Biochemist: What is the target, and where does the antibody sit on it?

Structural biologist: It is lipid A deacylase, an enzyme that removes an acyl chain from bacterial lipid A. The modelled site spans a short helix, the loop after it and neighbouring strands.

Biochemist: The target sequence is: MKLKHPLKALMLSVAALLATPTYAASNHGYAVDYIQGEGDVKGLKLAYQYHIPNEKLPFQHARLYFESSFNIWQYGKDNKHQTNIVLAMSPVIQYPVFNVKNMPVYVEFGIGVSLLDDTHFAGKNVSTHYQFEDRLGLVADLGEDSTLALRYLHYSNAGFKSPNPGLDFISLSYARRF

The starting antibody Fv is: VH: QVQLQESGPGLVKPSETLSLTCTVSGFSHEPYKDHWVRQAPGKGLEWLGVIIAYNITHYNTPFTSRLTISVDTSKNQFSLKLSSVTAADTAVYYCARSKDYAFIHWGQGTLVTVSS VL: EIVLTQSPDFQSVTPKEKVTITCRASQSVLNFLHWYQQKPDQSPKLLIKHANKLASGIPSRFSGSGSGTDFTLTINSLEAEDAATYYCQQTMEYPYTFGQGTKLEIK

Predicted complex (target, then binder):
């Protein structure tokens, strides 16, 4: 049994991190996302989150967190792959909208910034290494400190430089606070 | 660790101003929201208002014209002033501190009687 | 303003029995509903936060359930020390409101 493939080794390392919980009262969190883009685009996001205590916020029931993330995007099939590495930082606001039984569900919205390794990806030229990271999603509280989210992610340079075709993703995210 | 204690006069004449102080002992690095709650004799609990971030207040509707909640950070205290009191304002007054919307710390309560 | 109606107003119960107290909100409060216990001549004490989460230091015989408009506080295997008045509270919107209370006595 060989685990020398870099992506498989990275996946095993991420799984080990998720299996070693840290139990401290904390505004800190981590998240792991599976990302699916158009066509042959897939990705992984590893994130750190800082959650602002609601006591610092003047508005009711909204939650605010800041996310820093490391992203690996892959385009292609079989033995032909293009990889793009992306760093992002995003403020995200969440607001509760309903419960499924005893599981609270939030809508979330965020606008952040990112830096892409390669401005040519998946047959598109996005012109700039900087891109805005926009998110809109539904987030379910699974328990005391864990969430599961389904998100739409959009990356663009907001028209600051052409071409600006945008990159669109759906993500499934697991997050846990520590 | 955090403890709250109400203090102030137990007797107030009608039409005067009821004034109470909540002294907070114990230290917290975390921000907080502080509340006043009252309970008329033999009755239920009534939320009066909150102070957030030392200067943002929300008051229960019937008290918006007569109620002031303020903070003195140098003394680690927050205060209640209720003007133009009547016998209907006779109650036990509690200060409370919330975290994540739940009122986790309560003072012991102080009875204030409005009587001529 | 959100009105919380508790039921029953009063209940006399034998030790070791299960007790159920309900709280109904006039409009949805999602899970921003909390339960407090108040013993005679004492201040209120938090029991349950956010509908179903046990507060620190509260015995596991207490539990809460519900969401939206209908909520329940359950005491499994009642103890003599549980004689008190119980209040629900909503913090979904200002003004925050309490239920009228449920007084629980031990037979």
């Amino acid at each position: 049994m060989k685990l020398k493939h870099p992506l498989k080794a990275l996946m095993l390392s991420v799984a080990a991190l998720l299996a070693t919980p840290t139990y401290a009262a904390s505004n800190h969190g981590y998240a792991v996302d599976y990302i699916q883009g158009e066509g042959d685009v897939k990705g992984l996001k590893l994130a750190y989150q800082y959650h602002i205590p609601n006591e610092k916020l003047p508005f009711q029931h909204a939650r605010l967190y800041f996310e820093s993330s490391f992203n690996i995007w892959q385009y292609g099939k079989d033995n032909k792959h293009q990889t793009n590495i992306v760093l992002a930082m995003s403020p995200v606001i969440q607001y509760p909208v309903f419960n499924v039984k005893n599981m609270p569900v939030y809508v979330e919205f965020g606008i952040g910034v990112s830096l892409l390794d390669d401005t040519h990806f998946a047959g598109k030229n996005v012109s700039t290494h900087y891109q805005f990271e926009d998110r809109l999603g539904l987030v379910a509280d699974l328990g005391e400190d864990s969430t599961l989210a389904l998100r739409y992610l959009h990356y663009s340079n907001a028209g600051f430089k052409s071409p600006n075709p945008g990159l669109d993703f759906i993500s499934l995210s697991y997050a846990r606070r520590f | 660790q955090v403890q709250l204690q109400e203090s102030g006069p137990g007797l107030v004449k009608p039409s005067e101003t009821l004034s109470l102080t909540c002294t907070v002992s114990g230290f917290s690095h975390e921000p907080y929201k502080d509340h006043w709650v009252r309970q008329a004799p033999g009755k239920g609990l009534e939320w009066l208002g909150v102070i957030i971030a030392y200067n943002i207040t929300h008051y229960n509707t019937p008290f918006t014209s007569r109620l002031t909640i303020s903070v003195d950070t140098s003394k680690n205290q927050f205060s209640l002033k209720l003007s133009s009191v009547t016998a209907a304002d006779t109650a036990v007054y509690y200060c409370a501190r919330s975290k994540d919307y739940a009122f986790i710390h309560w003072g012991q309560g102080t009875l204030v009687t409005v009587s001529s | 303003e959100i009105v919380l109606t508790q039921s029953p107003d009063f209940q006399s119960v034998t030790p070791k029995e299960k007790v159920t107290i309900t709280c109904r909100a006039s409009q949805s409060v999602l899970n921003f509903l909390h339960w407090y216990q108040q013993k005679p001549d004492q201040s209120p004490k938090l029991l349950i936060k956010h509908a179903n989460k046990l507060a620190s230091g509260i015995p596991s015989r207490f539990s809460g359930s519900g969401s939206g408009t209908d909520f329940t506080l359950t005491i499994n295997s009642l103890e003599a020390e549980d004689a008190a008045t119980y209040y629900c509270q909503q913090t979904m919107e200002y003004p925050y409101t309490f239920g009228q209370g449920t007084k629980l006595e031990i037979k």

Numbering runs sequentially along each chain. What kind of evidence do we have?

Structural biologist: The structures are computed and every binding outcome is inferred from them, with nothing measured. Each round compares a swap with the parent, meaning the best design so far.

Biochemist: What does light-chain N31->H do in CDR-L1?

Structural biologist: Predicted binding is improved. The asparagine only grazes target N99 and P104, whereas histidine rests against target P104 and Y106 and hydrogen-bonds to Y106. Its larger, polar ring probably bridges a gap that asparagine leaves open. This variant becomes the parent.

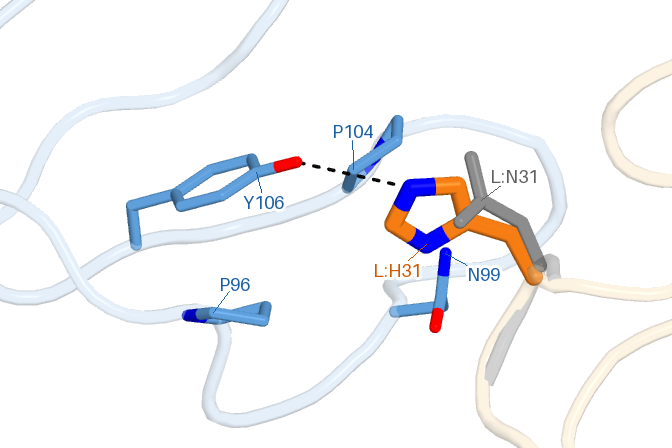
Light-chain N31->H near target P104 and Y106, with the old side chain gray, the new one orange and target residues blue. These views use one predicted model apiece and draw its polar contacts as dashes; only those that persist from model to model count as bonds in the text.

Biochemist: And next door, light-chain F32->L?

Structural biologist: It is predicted to bind far more weakly. Phenylalanine lies against target H61 and P96, linking the loop and strand parts of the site. Leucine cannot be placed reliably, so blaming the loss of that broad ring is only an inference.

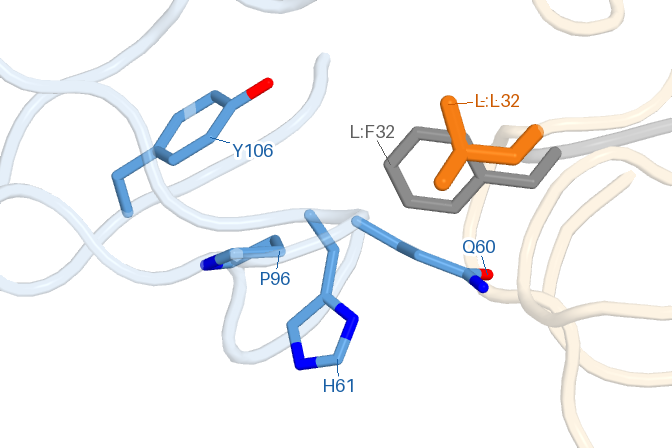
Light-chain F32->L beside target H61 and P96.

Biochemist: How about light-chain M92->L in CDR-L3?

Structural biologist: Predicted binding is reduced. Methionine makes a backbone hydrogen bond to target H61. Leucine keeps it, adds another to target Q60 and leans on H61. These apparent gains do not explain the result.

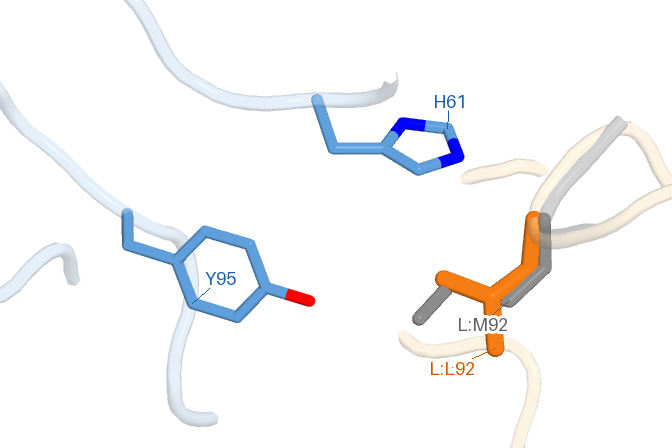
Light-chain M92->L with target H61 and Y95.

Biochemist: What happens with heavy-chain K99->R in CDR-H3?

Structural biologist: Predicted binding is essentially unchanged. Both positive side chains only brush target E55. A close approach of like charges between heavy-chain D100 and target E55 disappears, without evident benefit. The parent keeps lysine.

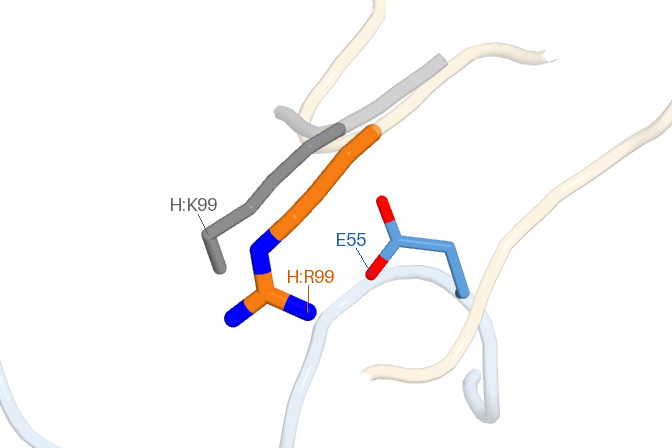
Heavy-chain K99->R near target E55.

Biochemist: And light-chain Y96->N in CDR-L3?

Structural biologist: That variant is predicted to bind much worse. Tyrosine presses against target Q60 and hydrogen-bonds to it, while the shorter asparagine hardly reaches it. Light-chain T91 also loses its backbone hydrogen bond to target H61. Heavy-chain Y101 picks up contacts with Q60, but apparently cannot compensate.

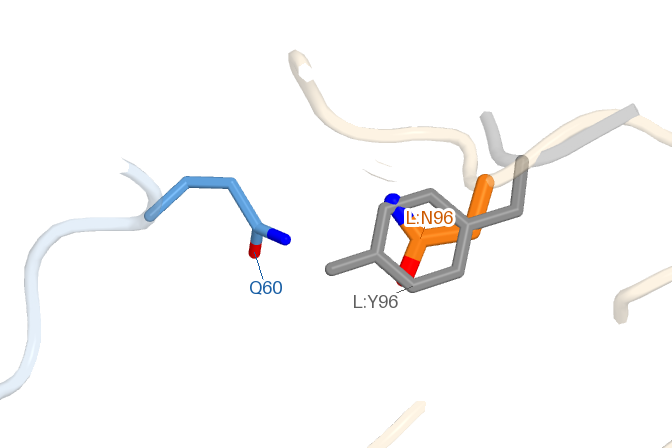
Light-chain Y96->N beside target Q60.

Biochemist: Back in CDR-L1, what about light-chain L30->I?

Structural biologist: It is predicted to bind more weakly. Leucine sits against target P96, and isoleucine touches target V97 and F98 as well, so the contacts offer no clear cause. Branching closer to the backbone may suit this position less well.

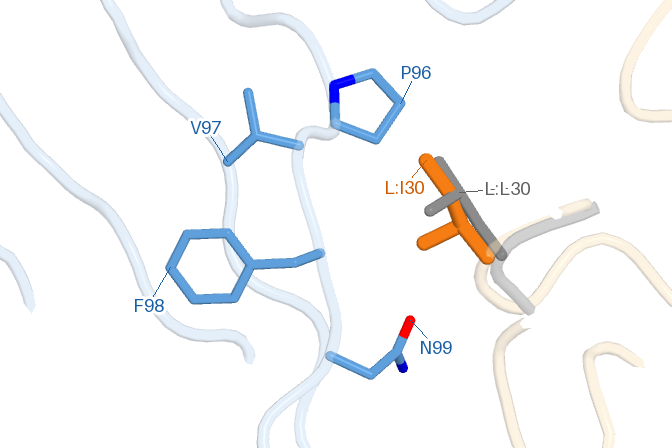
Light-chain L30->I along target P96, V97 and F98.

Biochemist: And light-chain L30->G?

Structural biologist: Predicted binding is sharply reduced. Glycine has no side chain to replace leucine's contact with target P96, and it may loosen the loop. That reading is tentative, because the modelled placement is uncertain.

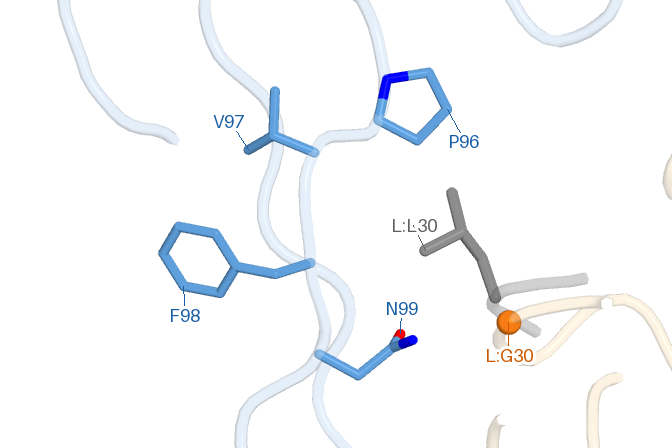
Light-chain L30->G with target P96 through N99.

Biochemist: What does heavy-chain K99->P do?

Structural biologist: The design is predicted to bind worse. Proline, like lysine, makes only glancing contact with target E55, but neighbouring heavy-chain D100 loses its hydrogen bond to target N54. Proline's constrained backbone plausibly shifts CDR-H3.

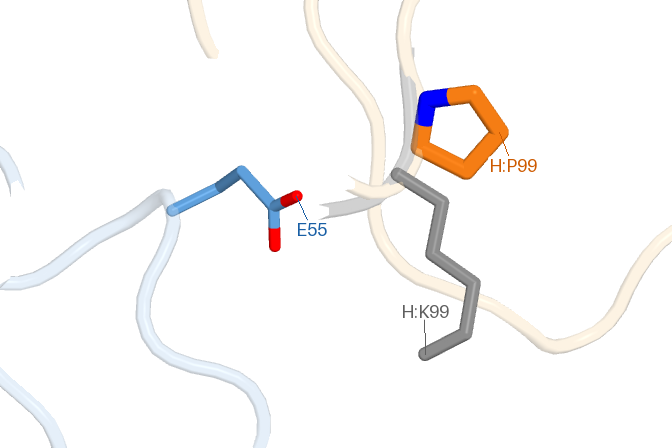
Heavy-chain K99->P near target E55.

Biochemist: Further along that loop, how does heavy-chain Y101->Q fare?

Structural biologist: It is predicted to bind much more weakly. Tyrosine nestles against target N54 and H61 and hydrogen-bonds to the H61 backbone. The prediction leaves glutamine's position unresolved. Although glutamine can form hydrogen bonds, it probably cannot replace the ring's surface and reach.

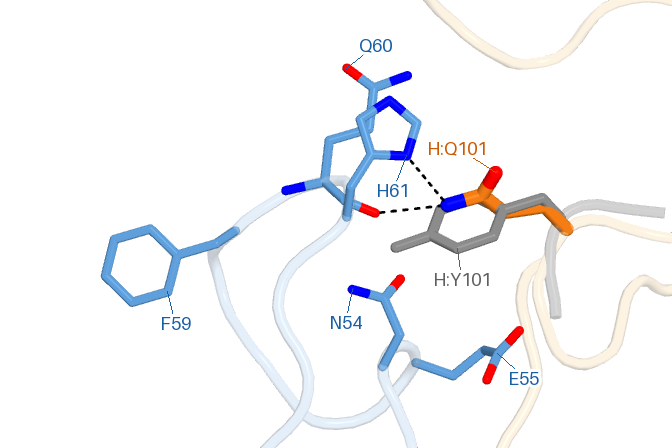
Heavy-chain Y101->Q among target N54, Q60 and H61.

Biochemist: What about heavy-chain P31->E in CDR-H1?

Structural biologist: This one is predicted to bind more tightly. Glutamate touches the same target residues as proline: P53, E55 and K56. The difference appears elsewhere, as heavy-chain K99 forms a salt bridge with target E55. Replacing proline may let the loops settle so those charges pair, and glutamate may also suit the positive target K56. The swap joins light-chain H31 in the parent.

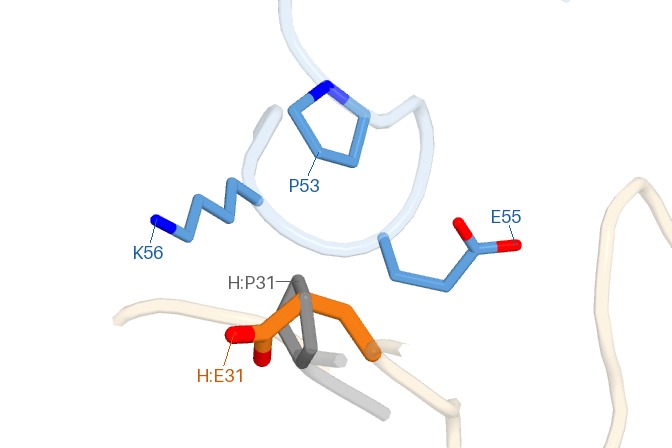
Heavy-chain P31->E beside target P53, E55 and K56.

Biochemist: And its neighbour, heavy-chain Y32->S?

Structural biologist: Predicted binding is reduced. Neither residue does more than skim target E55, yet the salt bridge from heavy-chain K99 to E55 is lost. The tyrosine may act indirectly, supporting the arrangement that holds the lysine in place.

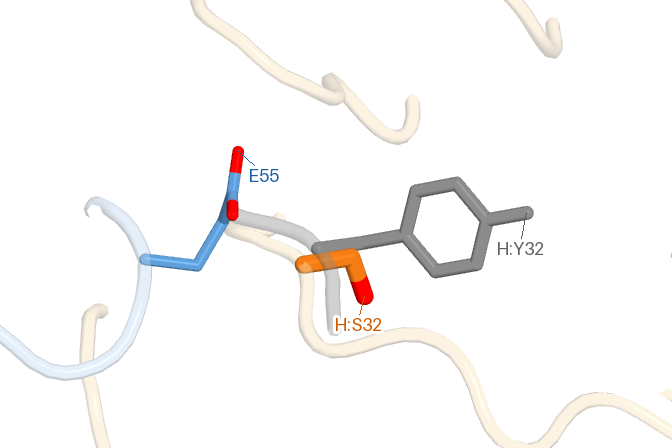
Heavy-chain Y32->S near target E55.

Biochemist: What comes of light-chain L30->F?

Structural biologist: It is predicted to bind far worse. Phenylalanine meets target V97 instead of P96, suggesting that the ring does not fit where leucine sits. An added contact between light-chain M92 and target H61 does not appear to offset this.

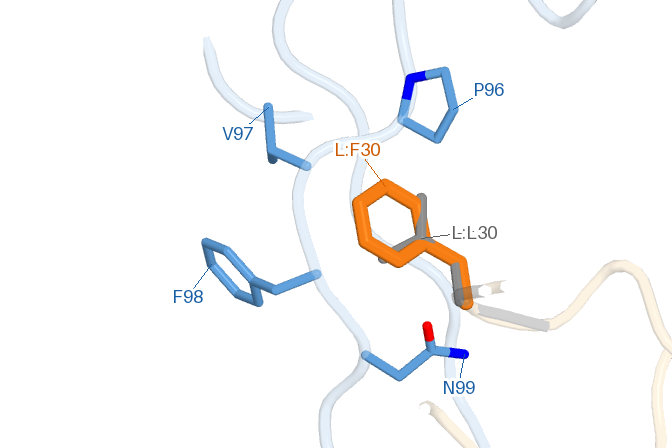
Light-chain L30->F alongside target P96 and V97.

Biochemist: And light-chain L30->N?

Structural biologist: That variant is predicted to bind more weakly. Asparagine trades the nonpolar contact with target P96 for a hydrogen bond to target N99, and heavy-chain E31 loses touch with target P53. The new bond may not repay the cost of removing water from an amide.

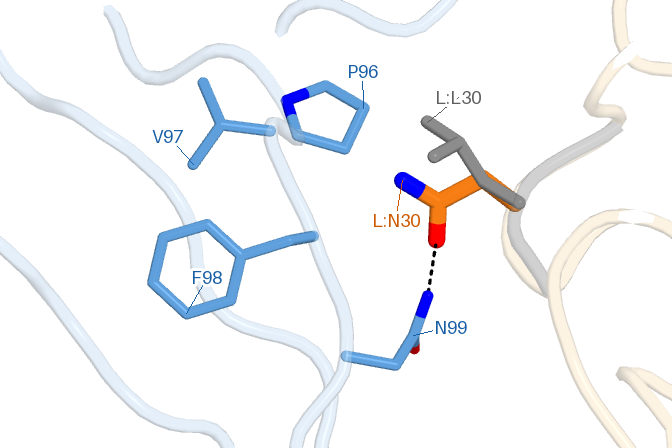
Light-chain L30->N near target P96 and N99.

Biochemist: How does light-chain F32->T compare with the parent?

Structural biologist: Predicted binding is reduced. Threonine keeps the contact with target H61 but loses P96. Light-chain L30 and M92 gain contacts, while light-chain H31 loses its hydrogen bond to target Y106, light-chain N52 leaves target N102, and heavy-chain E31 leaves target P53. The smaller side chain seems to let the whole interface shift.

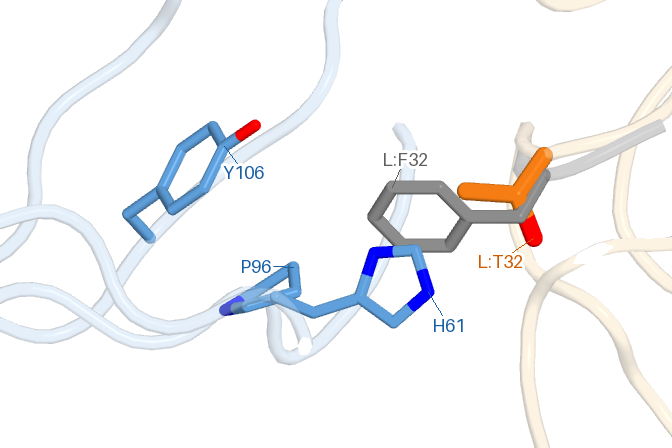
Light-chain F32->T with target H61, P96 and Y106.

Biochemist: What does heavy-chain K33->N do in CDR-H1?

Structural biologist: It is predicted to bind better, and the swap is kept. Both residues lie against target E55, so the contacts leave the gain unexplained. Lysine makes no salt bridge there despite the opposite charge, and a shorter, neutral side chain may simply be easier to accommodate.

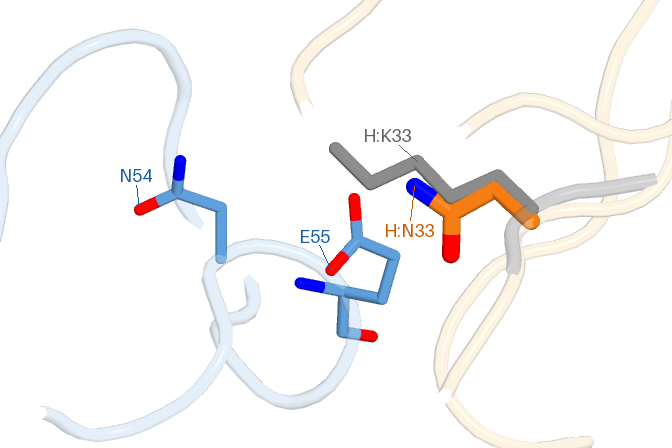
Heavy-chain K33->N beside target N54 and E55.

Biochemist: Which design comes out best overall?

Structural biologist: The one combining heavy-chain P31->E/K33->N with light-chain N31->H. It is predicted to bind far more tightly than the start, and its interface is modelled with confidence.

Its sequences are: VH: QVQLQESGPGLVKPSETLSLTCTVSGFSHEEYNDHWVRQAPGKGLEWLGVIIAYNITHYNTPFTSRLTISVDTSKNQFSLKLSSVTAADTAVYYCARSKDYAFIHWGQGTLVTVSS VL: EIVLTQSPDFQSVTPKEKVTITCRASQSVLHFLHWYQQKPDQSPKLLIKHANKLASGIPSRFSGSGSGTDFTLTINSLEAEDAATYYCQQTMEYPYTFGQGTKLEIK

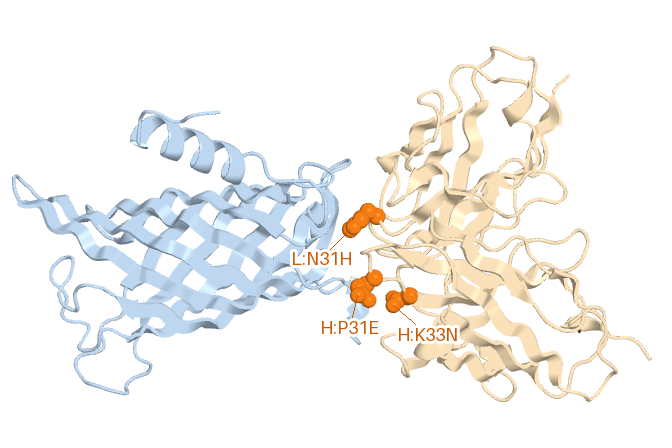
The whole final complex, with the target pale blue, the binder pale orange and side chains that differ from the start as orange spheres.

Biochemist: So what does this target want from a binder?

Structural biologist: The predictions favor aromatic side chains around target Q60 and H61. Heavy-chain Y101 and light-chain Y96 each combine a ring with hydrogen bonding, while light-chain F32 spans target H61 and P96.

On the strands, they favor leucine at light-chain position 30, against target P96, over isoleucine, glycine, phenylalanine or asparagine. Beside it, a polar ring at light-chain position 31 reaches target P104 and Y106.

At the helix, they favor heavy-chain E31 and N33, with heavy-chain K99 pairing with target E55, heavy-chain Y32 apparently supporting that pair, and heavy-chain D100 hydrogen-bonding to target N54.

They argue against shrinking the aromatics, putting proline at heavy-chain position 99 or replacing light-chain M92 with leucine. Extra contacts alone are a poor guide here, since a swap can touch more of the target and still be predicted to bind worse.